# Changing a minibinder against a YceI-like protein

The target is a lipid/polyisoprenoid-binding YceI-like domain-containing protein.

Target sequence: MTVAVETGLWQLDPAATTVALKHKTMWGLVTVKGAFTGVAGQGEVRPDGSAVGTVTLDATSLDTKSAKRDEHLRGADFFDADNHPELTFAVRGAELRGADAVHVDGQLTVRGISRPQPVTARLAGSDASSVTLEAEFTVDREQFGMGWNQLGMMRGLTTVTATLRFTRRDA

Starting binder sequence: SLFSKKEQEIILKETVKAIMIKYMLEIKEKYKGLDQAEDKNDNKDYVDLYFFMSGIYDYYLKKIRQ

Modelled complex:
């Protein structure tokens, strides 16, 4: 029965939020997994039902459980984090379809390059003070200037899996 | 040299790739029964092989291009 998110301002709860990546490398023999540990975000649900917001990821916070790999990923071949310390997903609109499908019209910015990124999220739960969204989508890193593919080992798309918990901001 | 610089780069690339694949398969056999998919993204042996061979590749690539 409950499908609507209350109007007002919403804040991302970093402790209850995960943003994970996975990508096959080594010609498909290895799957690299990682998660961003620095996340932030806020949003607004307006009285007309429209939504806007921003989720921000700290590029230096990506943790793939290997210090050597993480150092390479922070460098110019990948995120170039010294020059582009944040990844940003800007919500330009969102539409609840059916009971729990949220169609998001978003813009993803990585390495200072912005691309449209539509996402269908699942509304996993909501009440007056808390909203949880889940999403999975793929990203072609080459669209963001990440063309490194030494020896052809790292072809294909990156899968992003996210669980976002928002809590209502106090007035 | 018998090969142009571009041909030398291709030979280097294919040789390093072949060596890396060989040792990747040995690592998989060493850890037989491991799921290489979603649960094992930080196996130290894979990371060490990658950086070692990438260093060798970069070193010889620079020598070819001199």
């Amino acid at each position: 029965m409950t499908v609507a998110v209350e109007t007002g301002l919403w804040q991302l709860d970093p402790a209850a939020t995960t943003v994970a990546l996975k990508h096959k490398t080594m010609w498909g023999l290895v799957t690299v997994k990682g998660a961003f540990t620095g996340v932030a975000g806020q949003g607004e649900v307006r009285p007309d039902g429209s939504a806007v917001g921003t989720v921000t990821l700290d590029a230096t916070s990506l943790d793939t459980k290997s210090a050597k790999r993480d150092e390479h990923l922070r460098g110019a071949d990948f995120f170039d984090a010294d020059n582009h310390p944040e990844l940003t997903f800007a919500v330009r609109g969102a539409e609840l379809r059916g009971a729990d499908a949220v169609h998001v019209d978003g813009q993803l910015t990585v390495r200072g390059i912005s691309r449209p990124q539509p996402v269908t999220a699942r509304l996993a739960g909501s009440d007056a003070s808390s909203v949880t969204l889940e999403a999975e989508f793929t990203v072609d890193r080459e669209q963001f200037g990440m063309g490194w593919n030494q020896l052809g080992m790292m072809r294909g798309l990156t899968t992003v899996t996210a669980t976002l918990r928002f809590t209502r901001r106090d007035a | 040299s018998l090969f142009s610089k571009k041909e030398q780069e291709i030979i280097l690339k294919e040789t390093v790739k072949a060596i890396m694949i060989k040792y990747m398969l040995e690592i998989k056999e060493k850890y037989k029964g491991l799921d290489q998919a979603e649960d094992k993204n930080d196996n130290k042996d894979y990371v060490d092989l990658y950086f070692f061979m990438s260093g060798i590749y970069d070193y010889y690539l620079k020598k070819i291009r001199q």

Every structure and outcome here comes from computational prediction, with nothing measured in an assay.

## Lys13→Leu

Is the Lys13→Leu design predicted to bind the target more tightly than the starting binder?

Prediction: No, about as tightly. Both side chains rest against the target's Leu151 from the binder's first helix. Lysine's hydrocarbon stem may already supply what leucine offers, and the start remains the best design so far.

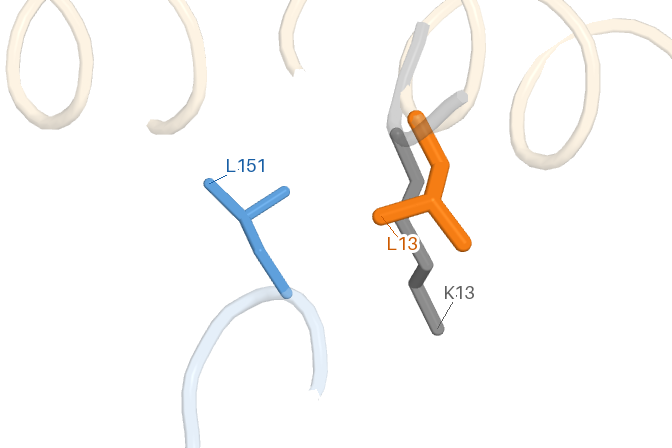
Lys13→Leu beside target Leu151, with the old side chain gray, the new one orange and the target residue blue. The close-ups each come from a single predicted structure, whose polar contacts are dashed; some don't hold up in repeat predictions, and the text doesn't count them.

## Asp58→Glu

Put plainly, is Asp58→Glu expected to help or harm binding?

Prediction: Neither, really. Glutamate keeps the hydrogen bond that aspartate makes from the binder's second helix to target Gln150. The extra length brings no evident benefit, so Asp58 stays.

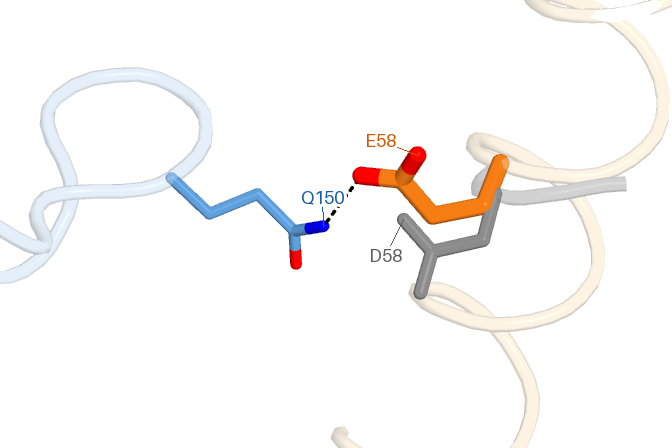
Asp58→Glu beside target Gln150.

## Ala37→Leu and Asp58→Lys

Is the design with Ala37→Leu and Asp58→Lys predicted to bind worse than the best design so far?

Prediction: No, it is about equivalent. In the binder's loop, Ala37 grazes target Lys33, while leucine finds no lasting partner. Lysine at 58 loses the hydrogen bond to target Gln150, hinting that this bond is dispensable. Neither change is kept.

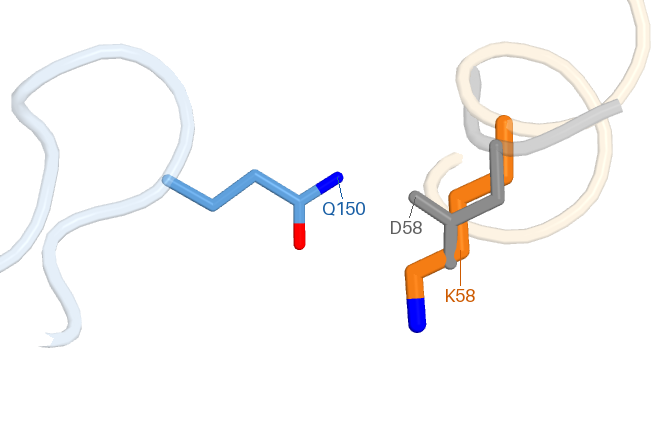
Asp58→Lys beside target Gln150.

## Met20→Leu

Does the Met20→Leu design outperform the best design so far in modelled binding?

Prediction: No, they perform alike. Met20, in the binder's first helix, nestles against target Met26, Trp27 and Met153. The shorter leucine loses Met153 and the binder shifts, but hydrophobic contact with the other two apparently suffices. Met20 stays.

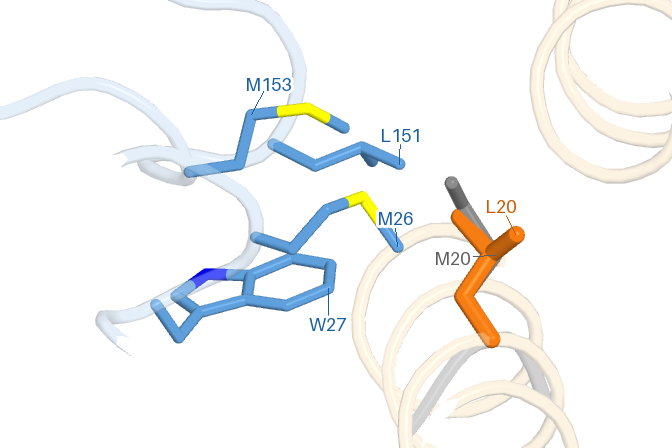
Met20→Leu among target Met26, Trp27, Leu151 and Met153.

## Met20→Gln

Could Met20→Gln boost the binder's predicted affinity?

Prediction: No, it likely reduces binding. The binder can no longer be placed reliably on the target, so its new contacts are unknown. Since leucine is tolerated, the likely problem is putting a polar amide against the target's hydrophobic Met26, Trp27 and Met153. The change is dropped.

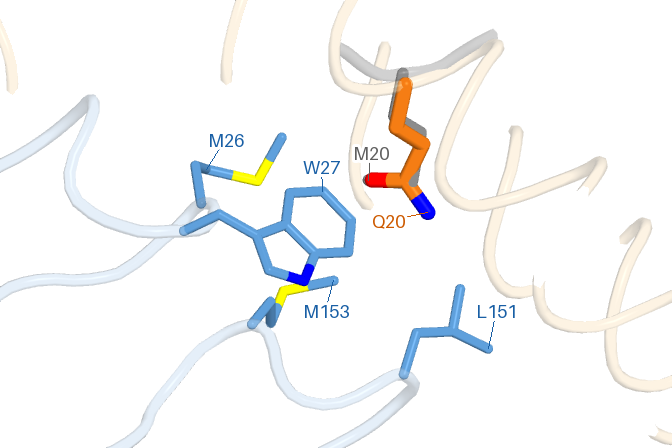
Met20→Gln with target Met26, Trp27, Leu151 and Met153.

## Glu38→Asp and Phe51→Leu

With Glu38→Asp and Phe51→Leu, is the binder expected to hold the target more tightly than the best design so far does?

Prediction: No, about as tightly. In the binder's loop, Asp38 meets target Lys65, where glutamate has no consistent contact. In the second helix, Leu51 leans on target Lys68 as phenylalanine does. The binder settles differently without a net gain, and neither change is kept.

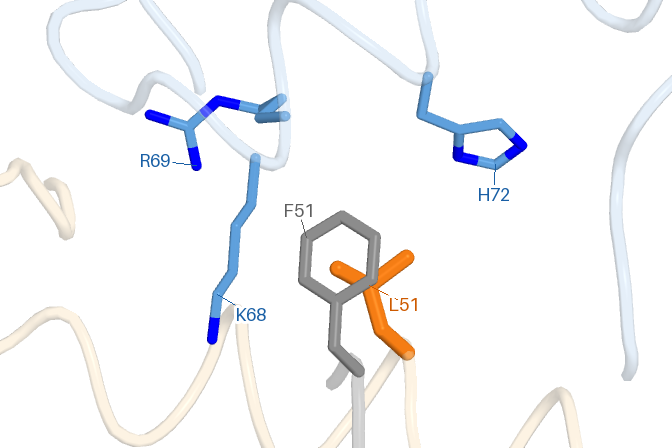
Phe51→Leu near target Lys68, Arg69 and His72.

## Met24→Thr

Does Met24→Thr help or harm predicted binding?

Prediction: It helps greatly. In the binder's first helix, threonine keeps methionine's contacts with target Met26 and Leu29 but gives up Val30. Elsewhere, binder Asn43 gains hydrogen bonds to target Arg69 and the backbone of target Thr64, and binder Val47 meets that arginine. Binder Asp42 leaves target Lys65.

The smaller side chain may let the second helix sit more snugly, which would put the benefit away from the changed residue. This becomes the best design so far.

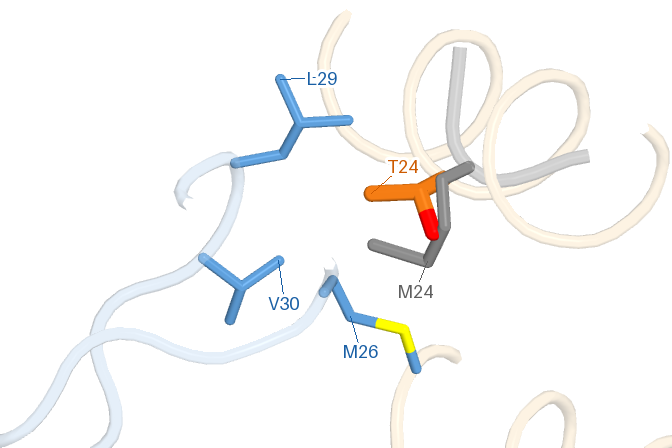
Met24→Thr beside target Met26, Leu29 and Val30.

## Tyr50→Met

Is the Tyr50→Met design expected to bind worse than the best design so far?

Prediction: No, it is better. In the Thr24 design, Tyr50 of the second helix lies against target Trp148 and Met153 and hydrogen bonds to target Gln150. Methionine loses that bond, keeps both hydrophobic partners and adds target Met26, while binder Phe51 reaches target His72. A flexible, nonpolar chain may fit this patch better than a rigid ring. The change is carried forward.

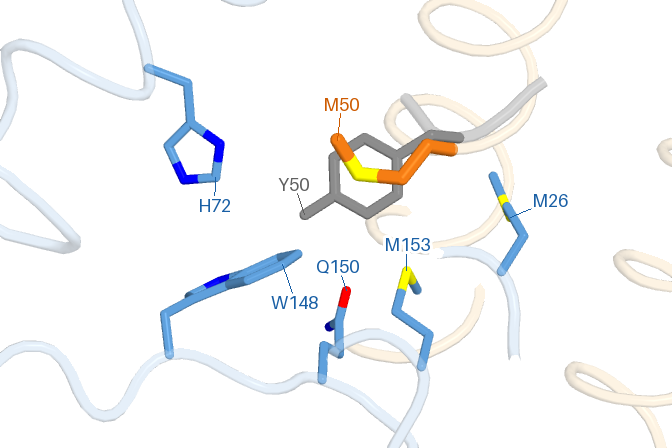
Tyr50→Met among target Met26, His72, Trp148, Gln150 and Met153.

## Tyr46→Val

Is the Tyr46→Val design predicted to outperform the best design so far at binding?

Prediction: No, they perform alike. Either side chain reaches target Val30 from the second helix. Binder Asp39 and Asp42 gain salt bridges to target Lys33 and Arg69, respectively, but binder Asn43 and Val47 lose that arginine, and binder Met50 loses target Trp148. Gains and losses may cancel, and the change is set aside.

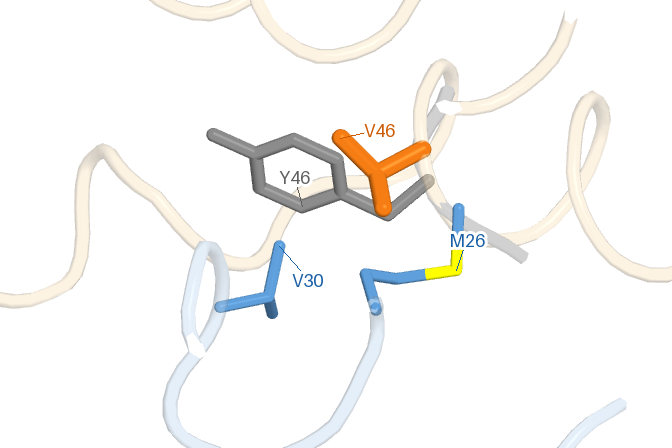
Tyr46→Val beside target Met26 and Val30.

## Lys13→Ala

Could Lys13→Ala raise the computed affinity for the target?

Prediction: No, binding likely stays level. Alanine only brushes target Leu151, on which lysine rests, suggesting that this first-helix contact contributes little. Lys13 stays.

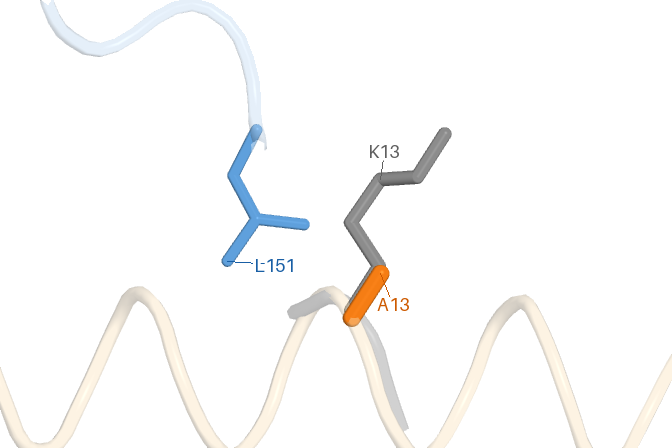
Lys13→Ala beside target Leu151.

## Val47→Ala and Phe51→Val

Do Val47→Ala and Phe51→Val give tighter predicted binding than the best design so far?

Prediction: No, far weaker. Both changes shrink side chains on the binder's second helix. Val47 lies against target Lys68 and Arg69, whereas alanine only skims target Ser66 and Arg69. At 51, valine keeps target Lys68 but loses target His72.

The long stems of lysine and arginine offer nonpolar surface, which the smaller pair probably covers poorly. Neither change can be blamed alone, and both are dropped.

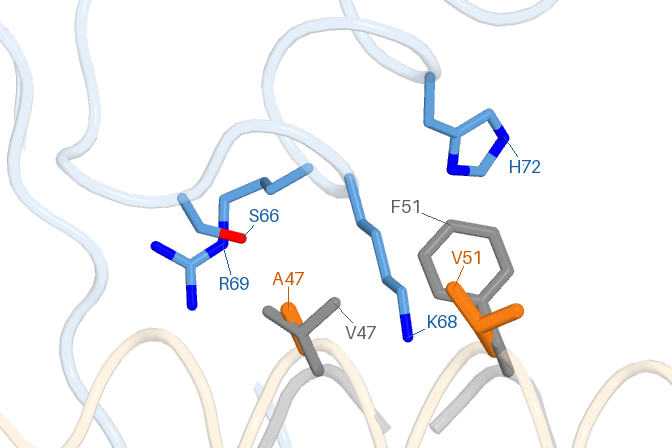
Val47→Ala and Phe51→Val near target Ser66, Lys68, Arg69 and His72.

## Lys13→Gly

In plain terms, does Lys13→Gly help or harm modelled binding?

Prediction: Neither, really. Without a side chain, position 13 loses most of its contact with target Leu151. Binder Asn41 gains hydrogen bonds with target Lys33 and Arg69, while binder Asn43 and Val47 let go of that arginine. Glycine often destabilizes helices, but no net cost appears here. Lys13 stays.

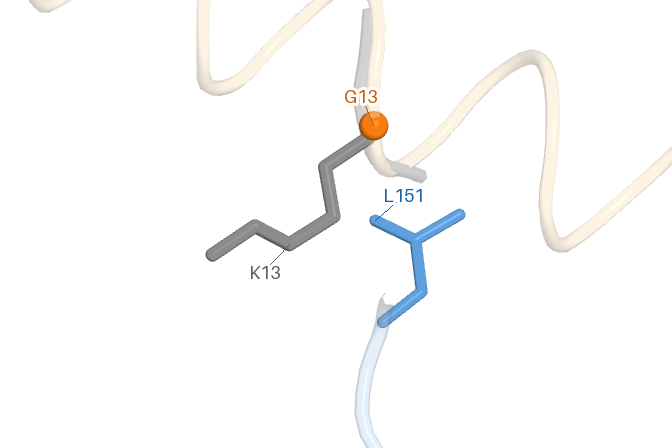
Lys13→Gly beside target Leu151.

## Asp42→Phe

Is predicted binding worse with Asp42→Phe than in the best design so far?

Prediction: No, it is better. Asp42, in the binder's second helix, has no regular partner, whereas phenylalanine rests on target Val30. Binder Lys28, Ala37 and Asn43 also gain contact with target Leu29, Lys33 and Lys65, respectively, though binder Met50 loses target Met26 and Trp148. Replacing an idle charge with a ring that covers hydrophobic surface plausibly explains the gain. Phe42 joins Thr24 and Met50 in the best design so far.

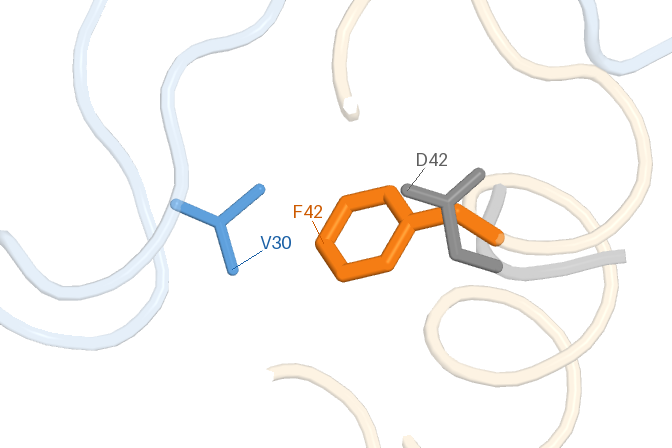
Asp42→Phe beside target Val30.

## Leu25→Lys and Lys40→Glu

Does the design with Leu25→Lys and Lys40→Glu outperform the best design so far in computed binding?

Prediction: No, they perform alike. In the binder's first helix, Lys25 preserves leucine's contact with target Leu29, probably through its stem. In the second, Glu40 meets target Lys65 more fully than lysine does, but the opposite charges form no salt bridge. Neither change is kept.

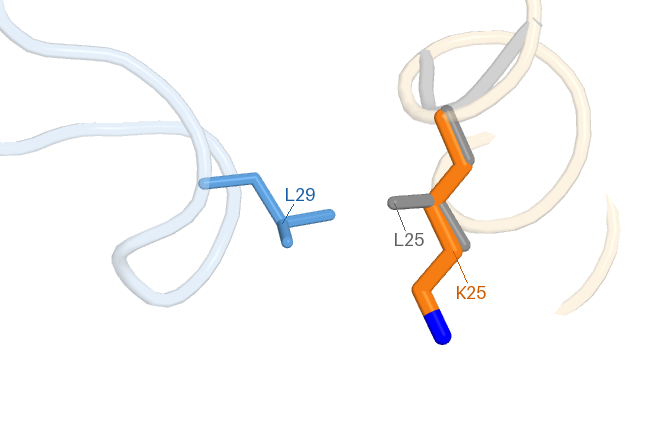
Leu25→Lys beside target Leu29.

## Asp58→Leu

Could Asp58→Leu strengthen predicted binding?

Prediction: No, it likely stays level. Leucine's side chain cannot make aspartate's hydrogen bond and only grazes target Gln150, again suggesting that the bond matters little. Asp58 stays.

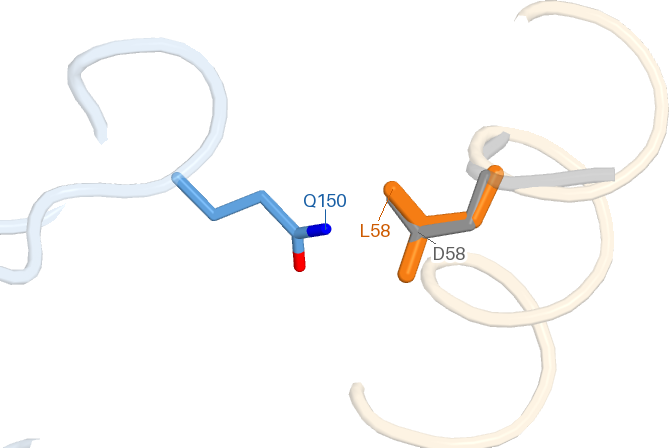
Asp58→Leu beside target Gln150.

## Phe42→Leu and Asn43→Ser

Is the design with Phe42→Leu and Asn43→Ser expected to bind more tightly than the best design so far?

Prediction: No, far less tightly. On the binder's second helix, Leu42 loses the ring's contact with target Val30. Ser43 loses asparagine's hydrogen bond to target Arg69 and only skims the target loop around Lys65. Binder Lys28 also leaves target Leu29, and binder Tyr46 leaves target Thr25 and Met26. Both replacements may be too short, but their effects cannot be separated. Both are dropped.

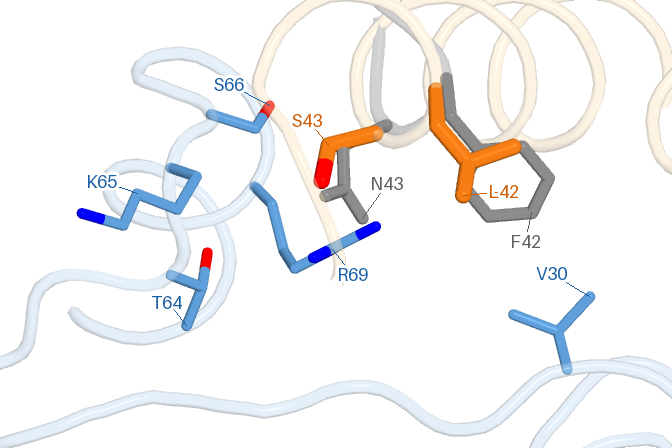
Phe42→Leu and Asn43→Ser near target Val30, Thr64, Lys65, Ser66 and Arg69.

## Leu25→Met

Is Leu25→Met predicted to help or harm binding?

Prediction: Neither, really. Methionine touches target Leu29 more lightly than leucine does, at no apparent cost, so this first-helix position seems tolerant. Leu25 stays.

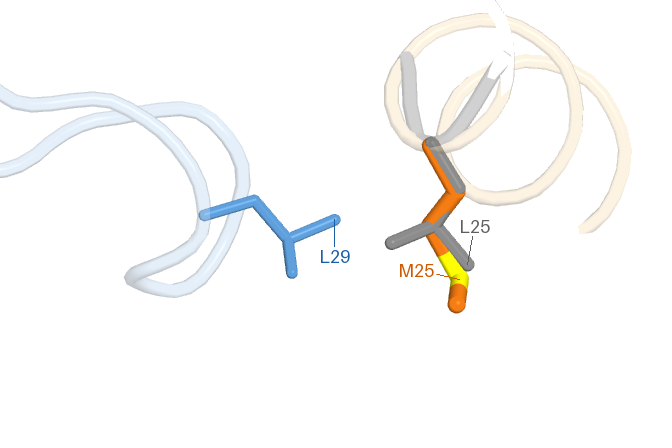
Leu25→Met beside target Leu29.

## Val16→Phe and Tyr46→Val

Do Val16→Phe and Tyr46→Val make modelled binding worse than in the best design so far?

Prediction: No, they make it better. In the binder's first helix, Phe16 only brushes target Leu151, on which valine rests. In the second, Val46 keeps target Val30 but loses tyrosine's contacts with target Thr25 and Met26 and its hydrogen bond to target Arg69. Meanwhile, binder Leu49 reaches target Met26, and binder Met50 regains target Trp148.

Contacts at the changed positions do not explain the gain, though the neighbours may fit better. Tyr46→Val alone is neutral in an earlier design lacking Phe42, and Val16→Phe is untested alone, so neither gets sole credit. Both are carried forward.

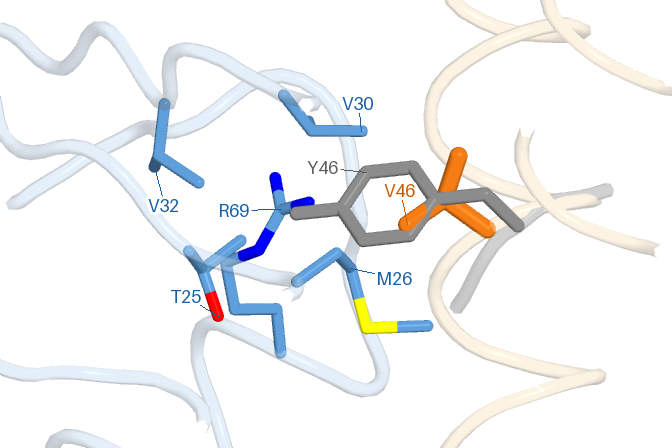
Tyr46→Val near target Thr25, Met26, Val30, Val32 and Arg69.

## Lys13→Ala alongside Phe16 and Val46

Does the Lys13→Ala design now outperform the best design so far in predicted binding?

Prediction: No, they perform alike. Alanine again loosens the contact with target Leu151. Binder Ser54 gains a hydrogen bond to target Gln150, while binder Leu49 leaves target Met26. Lys13 stays.

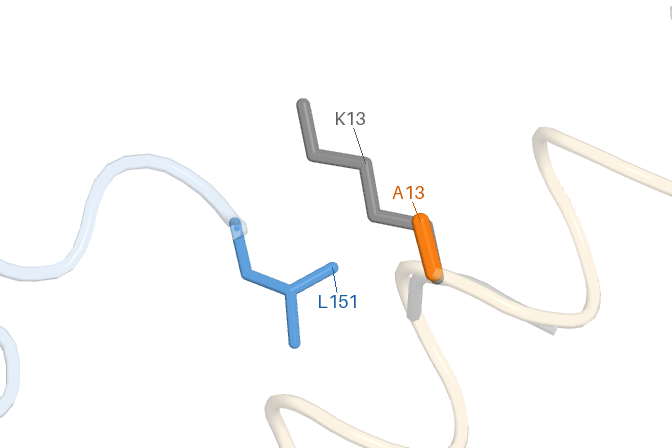
Lys13→Ala beside target Leu151.

## What this target wants from a binder

The overall best design carries Val16→Phe, Met24→Thr, Asp42→Phe, Tyr46→Val and Tyr50→Met. It is predicted to bind far better than the start, and its interface is modelled with confidence.

Best sequence: SLFSKKEQEIILKETFKAIMIKYTLEIKEKYKGLDQAEDKNFNKDVVDLMFFMSGIYDYYLKKIRQ

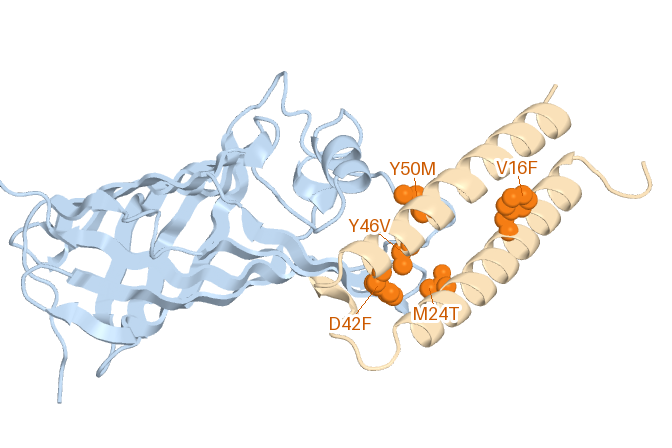
The whole final complex, with the target pale blue, the binder pale orange and side chains that differ from the start as orange spheres.

Against the target's Met26, Trp27, Trp148 and Met153, the predictions favor nonpolar binder side chains: methionine or leucine at 20, and methionine over tyrosine at 50. Along the target strand bearing Leu29 and Val30, they favor a compact threonine at binder position 24 and a large phenylalanine at 42. Valine at 46 is favored together with phenylalanine at 16.

Facing the target's Lys65, Lys68, Arg69 and His72, they favor keeping the binder's hydrogen-bonding Asn43 and its hydrophobic bulk at 47 and 51. Binder positions 13, 25 and 58 tolerate every replacement tried.

The predictions argue against polar glutamine at 20, against shrinking 47 and 51 together to alanine and valine, and against shortening 42 and 43 together to leucine and serine.